Shaping a nanobody against an AlpA family regulator

The surface we are looking at is made of an acidic loop, the short strand that follows it, and nearby parts of a helix and the N-terminal tail. It belongs to an AlpA family transcriptional regulator from Micromonosporaceae. Every structure and binding effect here comes from computation, with nothing measured.

The target sequence: MGLASAGMNNVVLVGAAEIRSWLRVSRQRAYQLISRDDFPEPYQVLRMGKVWDLAEVERWMRVHRPNDAGRVKP

The starting nanobody: DVQLQESGGGLVQAGGSLRLSCAASGSISDLDAMGWWRQAPGKEREFVARILSDGRIILADSVKGRFTISIDSAENTLALQMNRLKPEDTAVYYCFARGVLAYWGQGTQVTVSS

Residues are numbered sequentially along each chain, without an antibody scheme. Each candidate mutates the current lead, initially this starting binder, and is compared with it.

We begin in the binder's CDR3 with L101R, which gives a variant predicted to associate about as readily as the start. Neither has a reliable placement on the target, so there are no contacts to interpret.

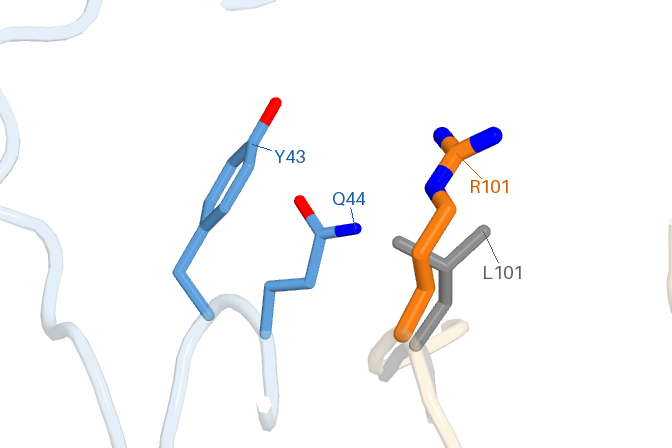
L101R near target Y43 and Q44, with the old side chain gray, the new one orange and target residues blue. Dashes in these pictures mark polar contacts in a single prediction; only those that persist from model to model count as bonds in the text.

Give the binder A102L, next door, and it is predicted to bind better. A defined complex now appears, with L102 resting against target E41, P42 and Y43 and hydrogen bonding to Y43 backbone to backbone. Leucine probably supplies nonpolar bulk that alanine lacks. This becomes the current lead.

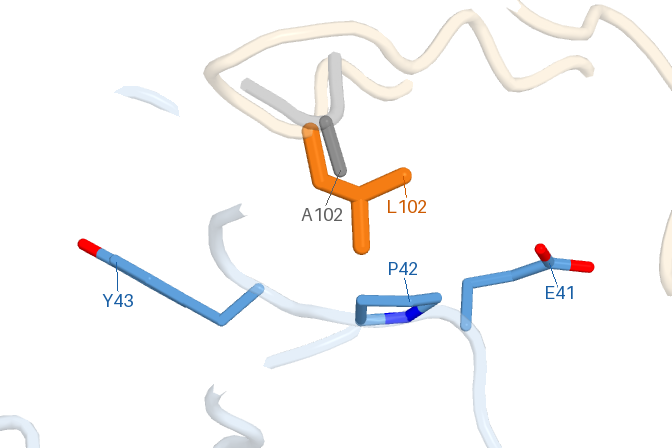
A102L with target E41, P42 and Y43.

With L101R on this new background, the modelled complex is likely about as tight as before. Leucine lies against target Q44, whereas arginine contacts and hydrogen bonds to Y43. Meanwhile, binder V100 loses its backbone bond to target V45, so gain and loss may cancel. We keep the lead.

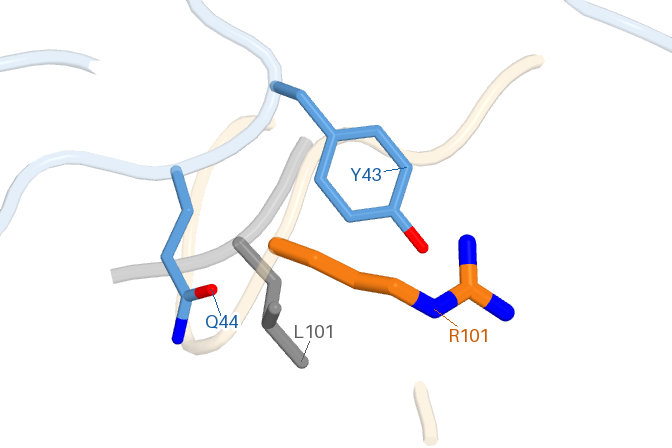
L101R with target Y43 and Q44.

For L102M, the predicted effect on affinity is strongly detrimental. Leucine's contacts with target E41, P42 and Y43 give way to an uncertain placement. Methionine is also nonpolar, so the site may depend on leucine's branched shape.

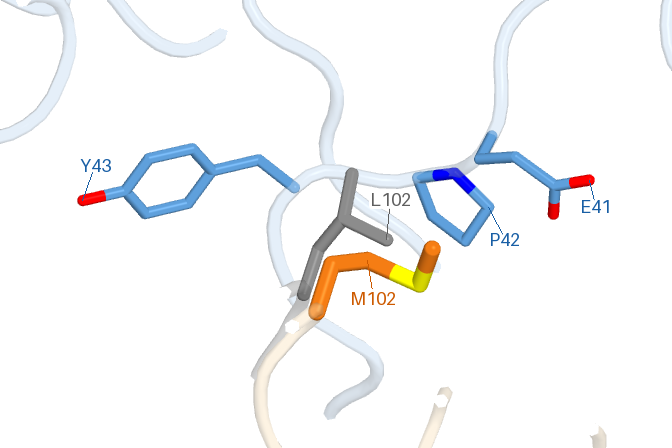
L102M with target E41, P42 and Y43.

V100P and L101R together are expected to raise affinity. Proline preserves the backbone bond to target V45, arginine lies against Q44 as leucine does, and the binder's framework E44 gains a salt bridge to target R62. Proline may steady the loop, but it is never tried alone, so the credit belongs to the pair. Both mutations join the lead.

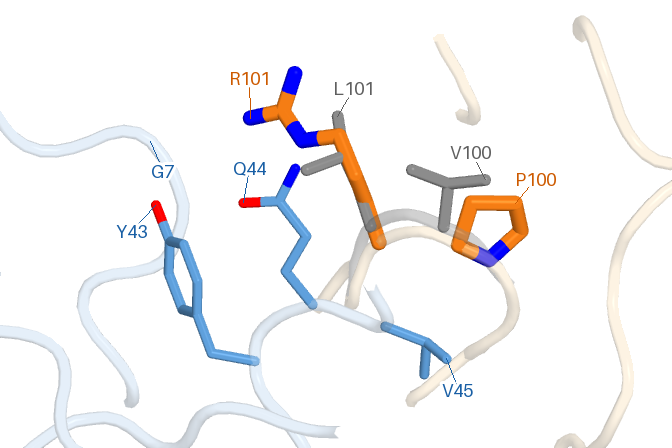
V100P and L101R with target G7, Y43, Q44 and V45.

F96Y, at the base of CDR3, yields a variant predicted to associate less readily. The ring stays against target E41 and adds a hydrogen bond to it. Binder W37 also reaches target D38, and binder R50 forms a salt bridge with D37. These apparent gains leave the decline unexplained, and we retain phenylalanine.

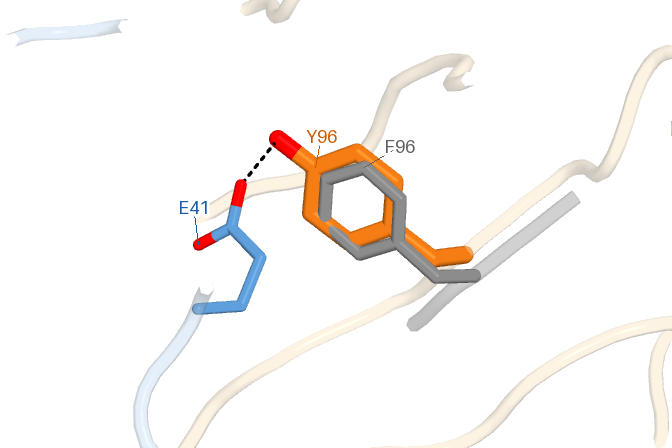
F96Y with target E41.

If the binder receives L102R, it is expected to bind far worse. The model no longer settles on a complex. Even with acidic target E41 close by, a long, charged side chain seems a poor substitute for leucine's compact fit.

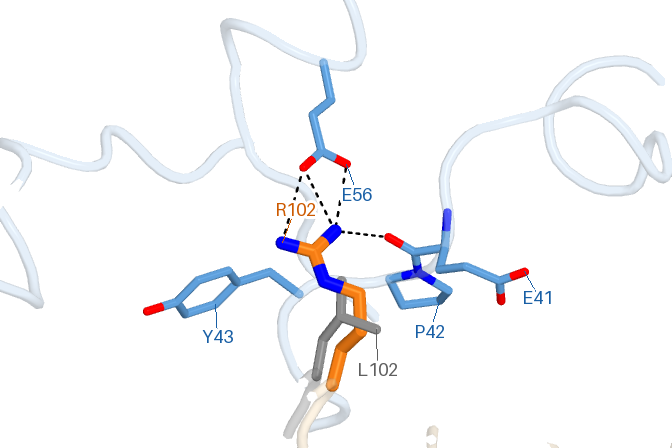
L102R with target E41, P42, Y43 and E56.

The complex bearing G99L, in CDR3, is predicted to be much tighter. Glycine only grazes target V45, and leucine makes no lasting contact, so the changes lie elsewhere. Binder W37 meets target D38, R50 forms a salt bridge with D37, and R98 hydrogen bonds to the backbone of P42. Binder E44 gives up contacts with target R59 and R62, and P100 loses its bond to V45. Replacing flexible glycine plausibly favors a loop shape that seats the binder differently. The current lead now carries A102L, V100P, L101R and G99L.

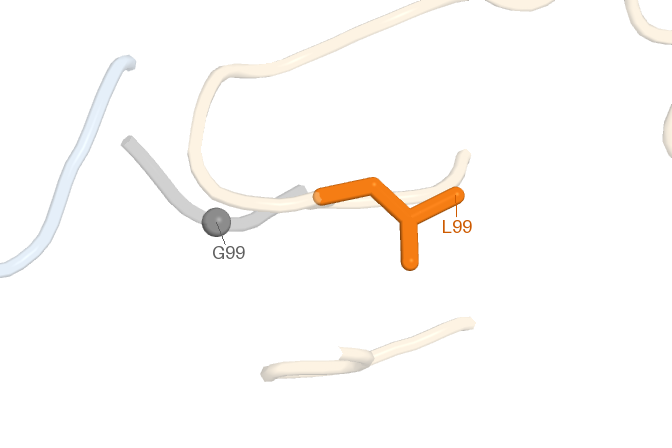
G99L, with the old binder laid onto the new pose and no target residue close enough to draw.

For Y103D, little effect on affinity is expected. Neither side chain holds a steady contact with the target, which may explain the tolerance, although binder R101 loses its hydrogen bond to target Y43. The lead stands.

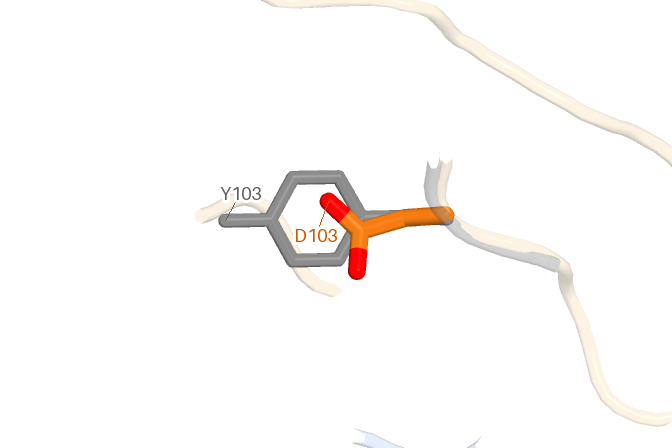
Y103D, with no target residue close enough to draw.

R50H, in CDR2, is expected to lower affinity sharply. Arginine forms salt bridges with target D37 and E41 and hydrogen bonds to the D37 backbone. Histidine, shorter and mostly neutral, presumably cannot span those acids, and the binder's position becomes uncertain.

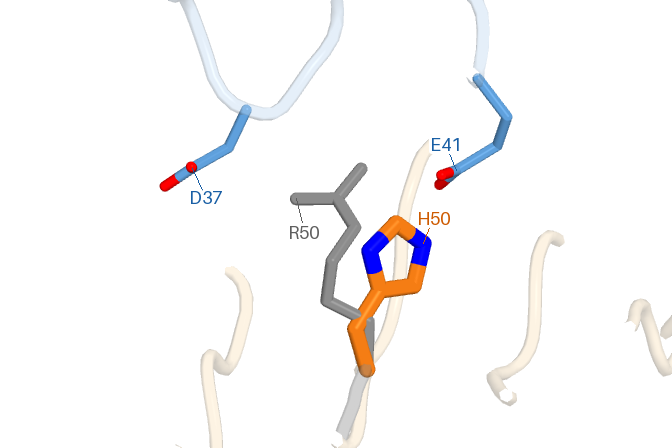
R50H laid onto the earlier design's pose, with target D37 and E41.

The R101N variant is predicted to associate less readily than the lead. Like arginine, asparagine touches and hydrogen bonds to target Y43, so the contacts offer no clear explanation. Its shorter reach may matter.

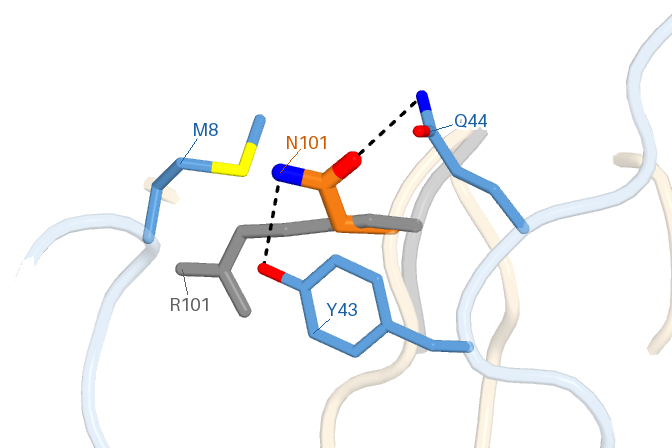
R101N with target M8, Y43 and Q44.

With R50T, the binder is predicted to bind far worse. No dependable complex remains. Threonine can hydrogen bond, but it has neither the length nor the charge that arginine brings to target D37 and E41.

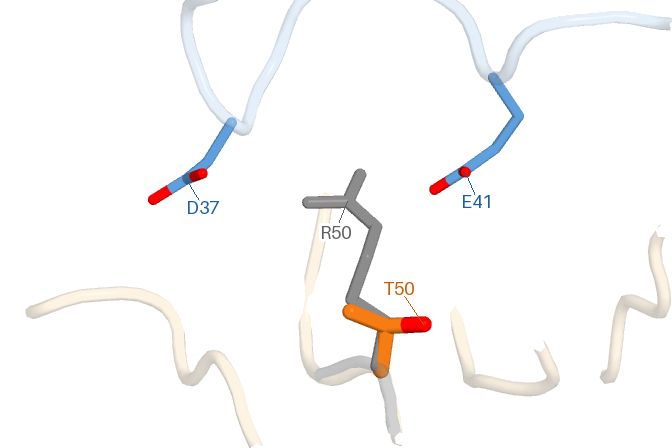
R50T laid onto the earlier design's pose, with target D37 and E41.

The complex with R98Y, in CDR3, is expected to be much looser. Arginine lies along the target from P42 through V45, bonding to the P42 backbone and forming a salt bridge with E41. With tyrosine, the placement is unresolved, suggesting that a rigid, neutral ring cannot replace that flexible, charged reach.

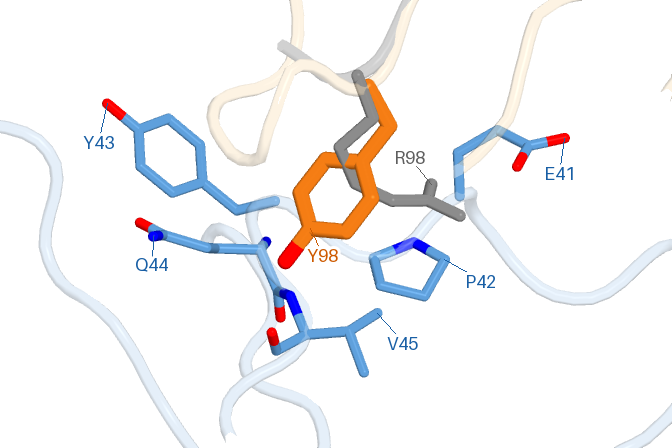
R98Y laid onto the earlier design's pose, with target E41, P42, Y43, Q44 and V45.

For F96W together with L102F, the predicted effect is severely detrimental. Both original residues press against target E41, and L102 also holds Y43. With both enlarged, the binder has no reliable position. Crowding is plausible, but we cannot blame either mutation individually.

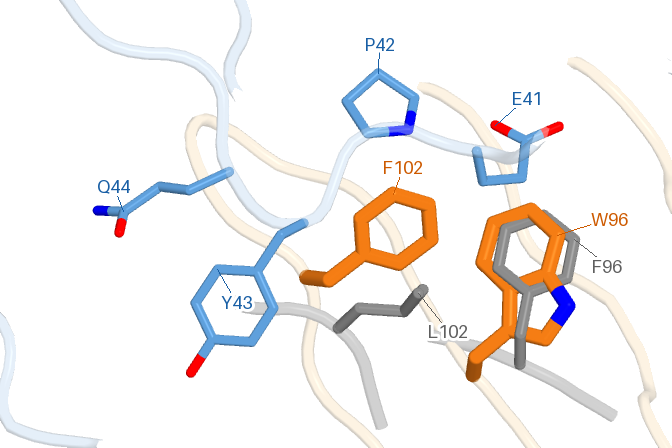
F96W and L102F with target E41, P42, Y43 and Q44.

R50Q is expected to reduce affinity greatly. Glutamine is fairly long and polar, yet it cannot form salt bridges with target D37 and E41, and the defined complex disappears. Alongside histidine and threonine, this points to a need for positive charge with reach.

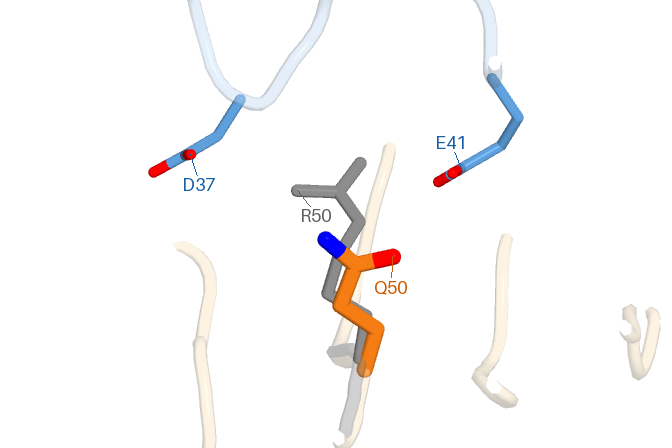
R50Q laid onto the earlier design's pose, with target D37 and E41.

D32K, in CDR1, gives a variant predicted to associate less readily. Aspartate just brushes target V45, and lysine finds no steady partner. Binder E44 and R101 gain contact with target R59 and Q44, respectively, but R98 loses its hold on E41, the P42 backbone and Q44. The new positive charge may be disturbing that arginine.

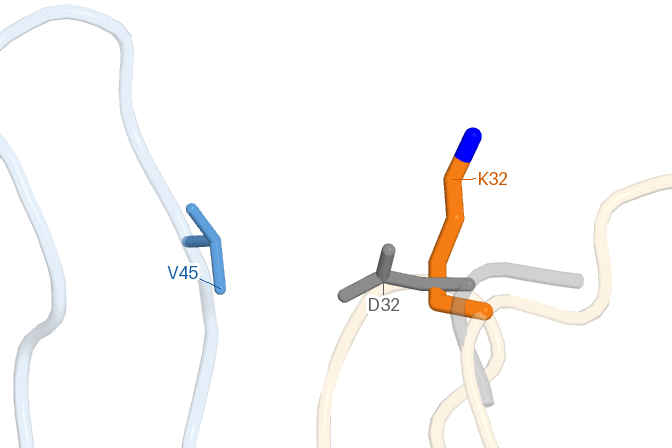
D32K with target V45.

Give the binder P100W and it is expected to bind much as before. Proline only skims target Y43 and Q44. Tryptophan brings a backbone hydrogen bond to Q44, and binder R101 also settles against Q44, without evident benefit. Proline stays, though it appears replaceable in this lead.

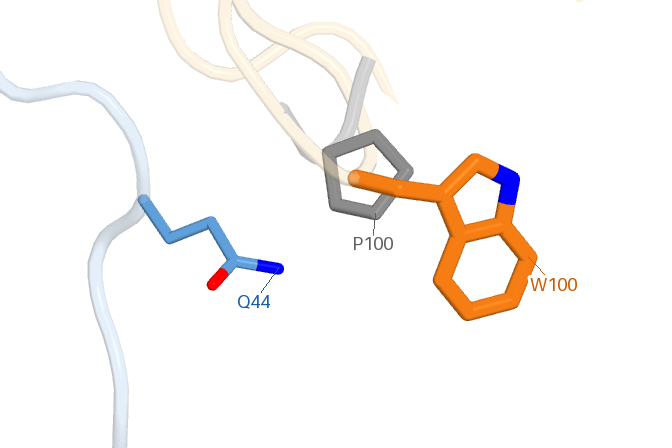
P100W with target Q44.

The complex carrying R101G is predicted to be far looser. Glycine hardly reaches target Y43 or Q44, and binder R98 loses its contacts with the P42 backbone and Q44. Binder R45 newly touches target M1, apparently to little avail. Removing the side chain probably both uncovers Y43 and loosens the loop.

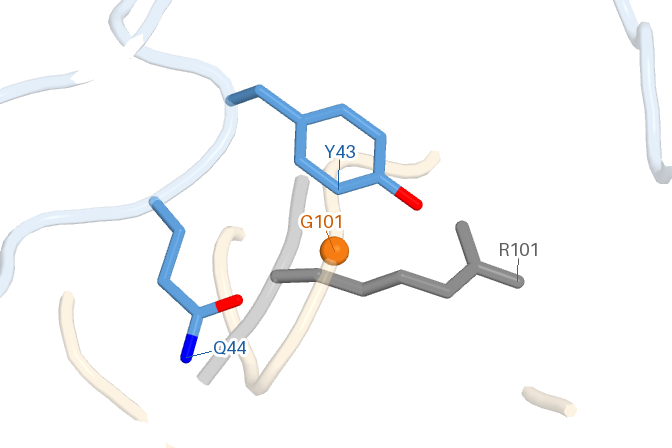
R101G with target Y43 and Q44.

For L102D, the expected effect on affinity is a steep loss. Aspartate would put a negative charge beside target E41 while removing nonpolar contact with Y43, which may be why no convincing complex emerges.

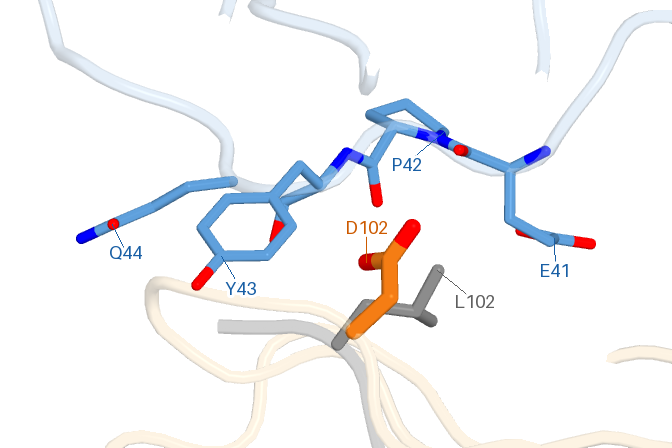
L102D laid onto the earlier design's pose, with target E41, P42, Y43 and Q44.

The best design overall carries G99L, V100P, L101R and A102L. It is predicted to bind far better than the start, with a confidently modelled interface.

Its sequence: DVQLQESGGGLVQAGGSLRLSCAASGSISDLDAMGWWRQAPGKEREFVARILSDGRIILADSVKGRFTISIDSAENTLALQMNRLKPEDTAVYYCFARLPRLYWGQGTQVTVSS

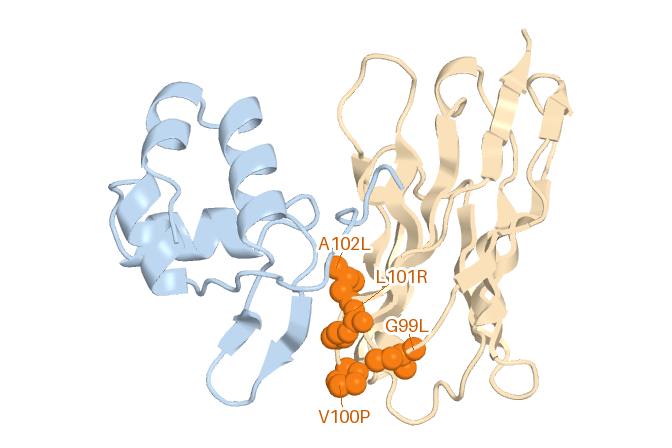
The whole final complex, with the target pale blue, the binder pale orange and side chains that differ from the start as orange spheres.

So what does this target want? The predictions favor long, positively charged side chains facing its acidic loop: binder R50 at target D37 and E41, and R98 at E41 and along the strand. They favor leucine at binder position 102, lying against target E41 and Y43 while its backbone pairs with the strand. Phenylalanine is preferred over tyrosine at 96. Position 101 appears to need a substantial side chain, with arginine ahead of asparagine and glycine, and comparable to leucine in earlier backgrounds. Leucine at 99 seems to help indirectly, while 100 and 103 tolerate the substitutions tried on the best design.

Around this core, binder W37, F47 and I58 cover the acidic loop, Y94 and W104 meet the target's N-terminal tail, and E44 and R45 form salt bridges with target R59 and E56. Those binder positions are never varied, so their preferences remain open.

The predictions argue against removing the charge at binder 50 or 98, placing methionine or a charged residue at 102, enlarging 96 and 102 together, and introducing glycine at 101 or lysine at 32. They favor preserving the fit around target E41 and Y43 over simply adding hydrogen bonds.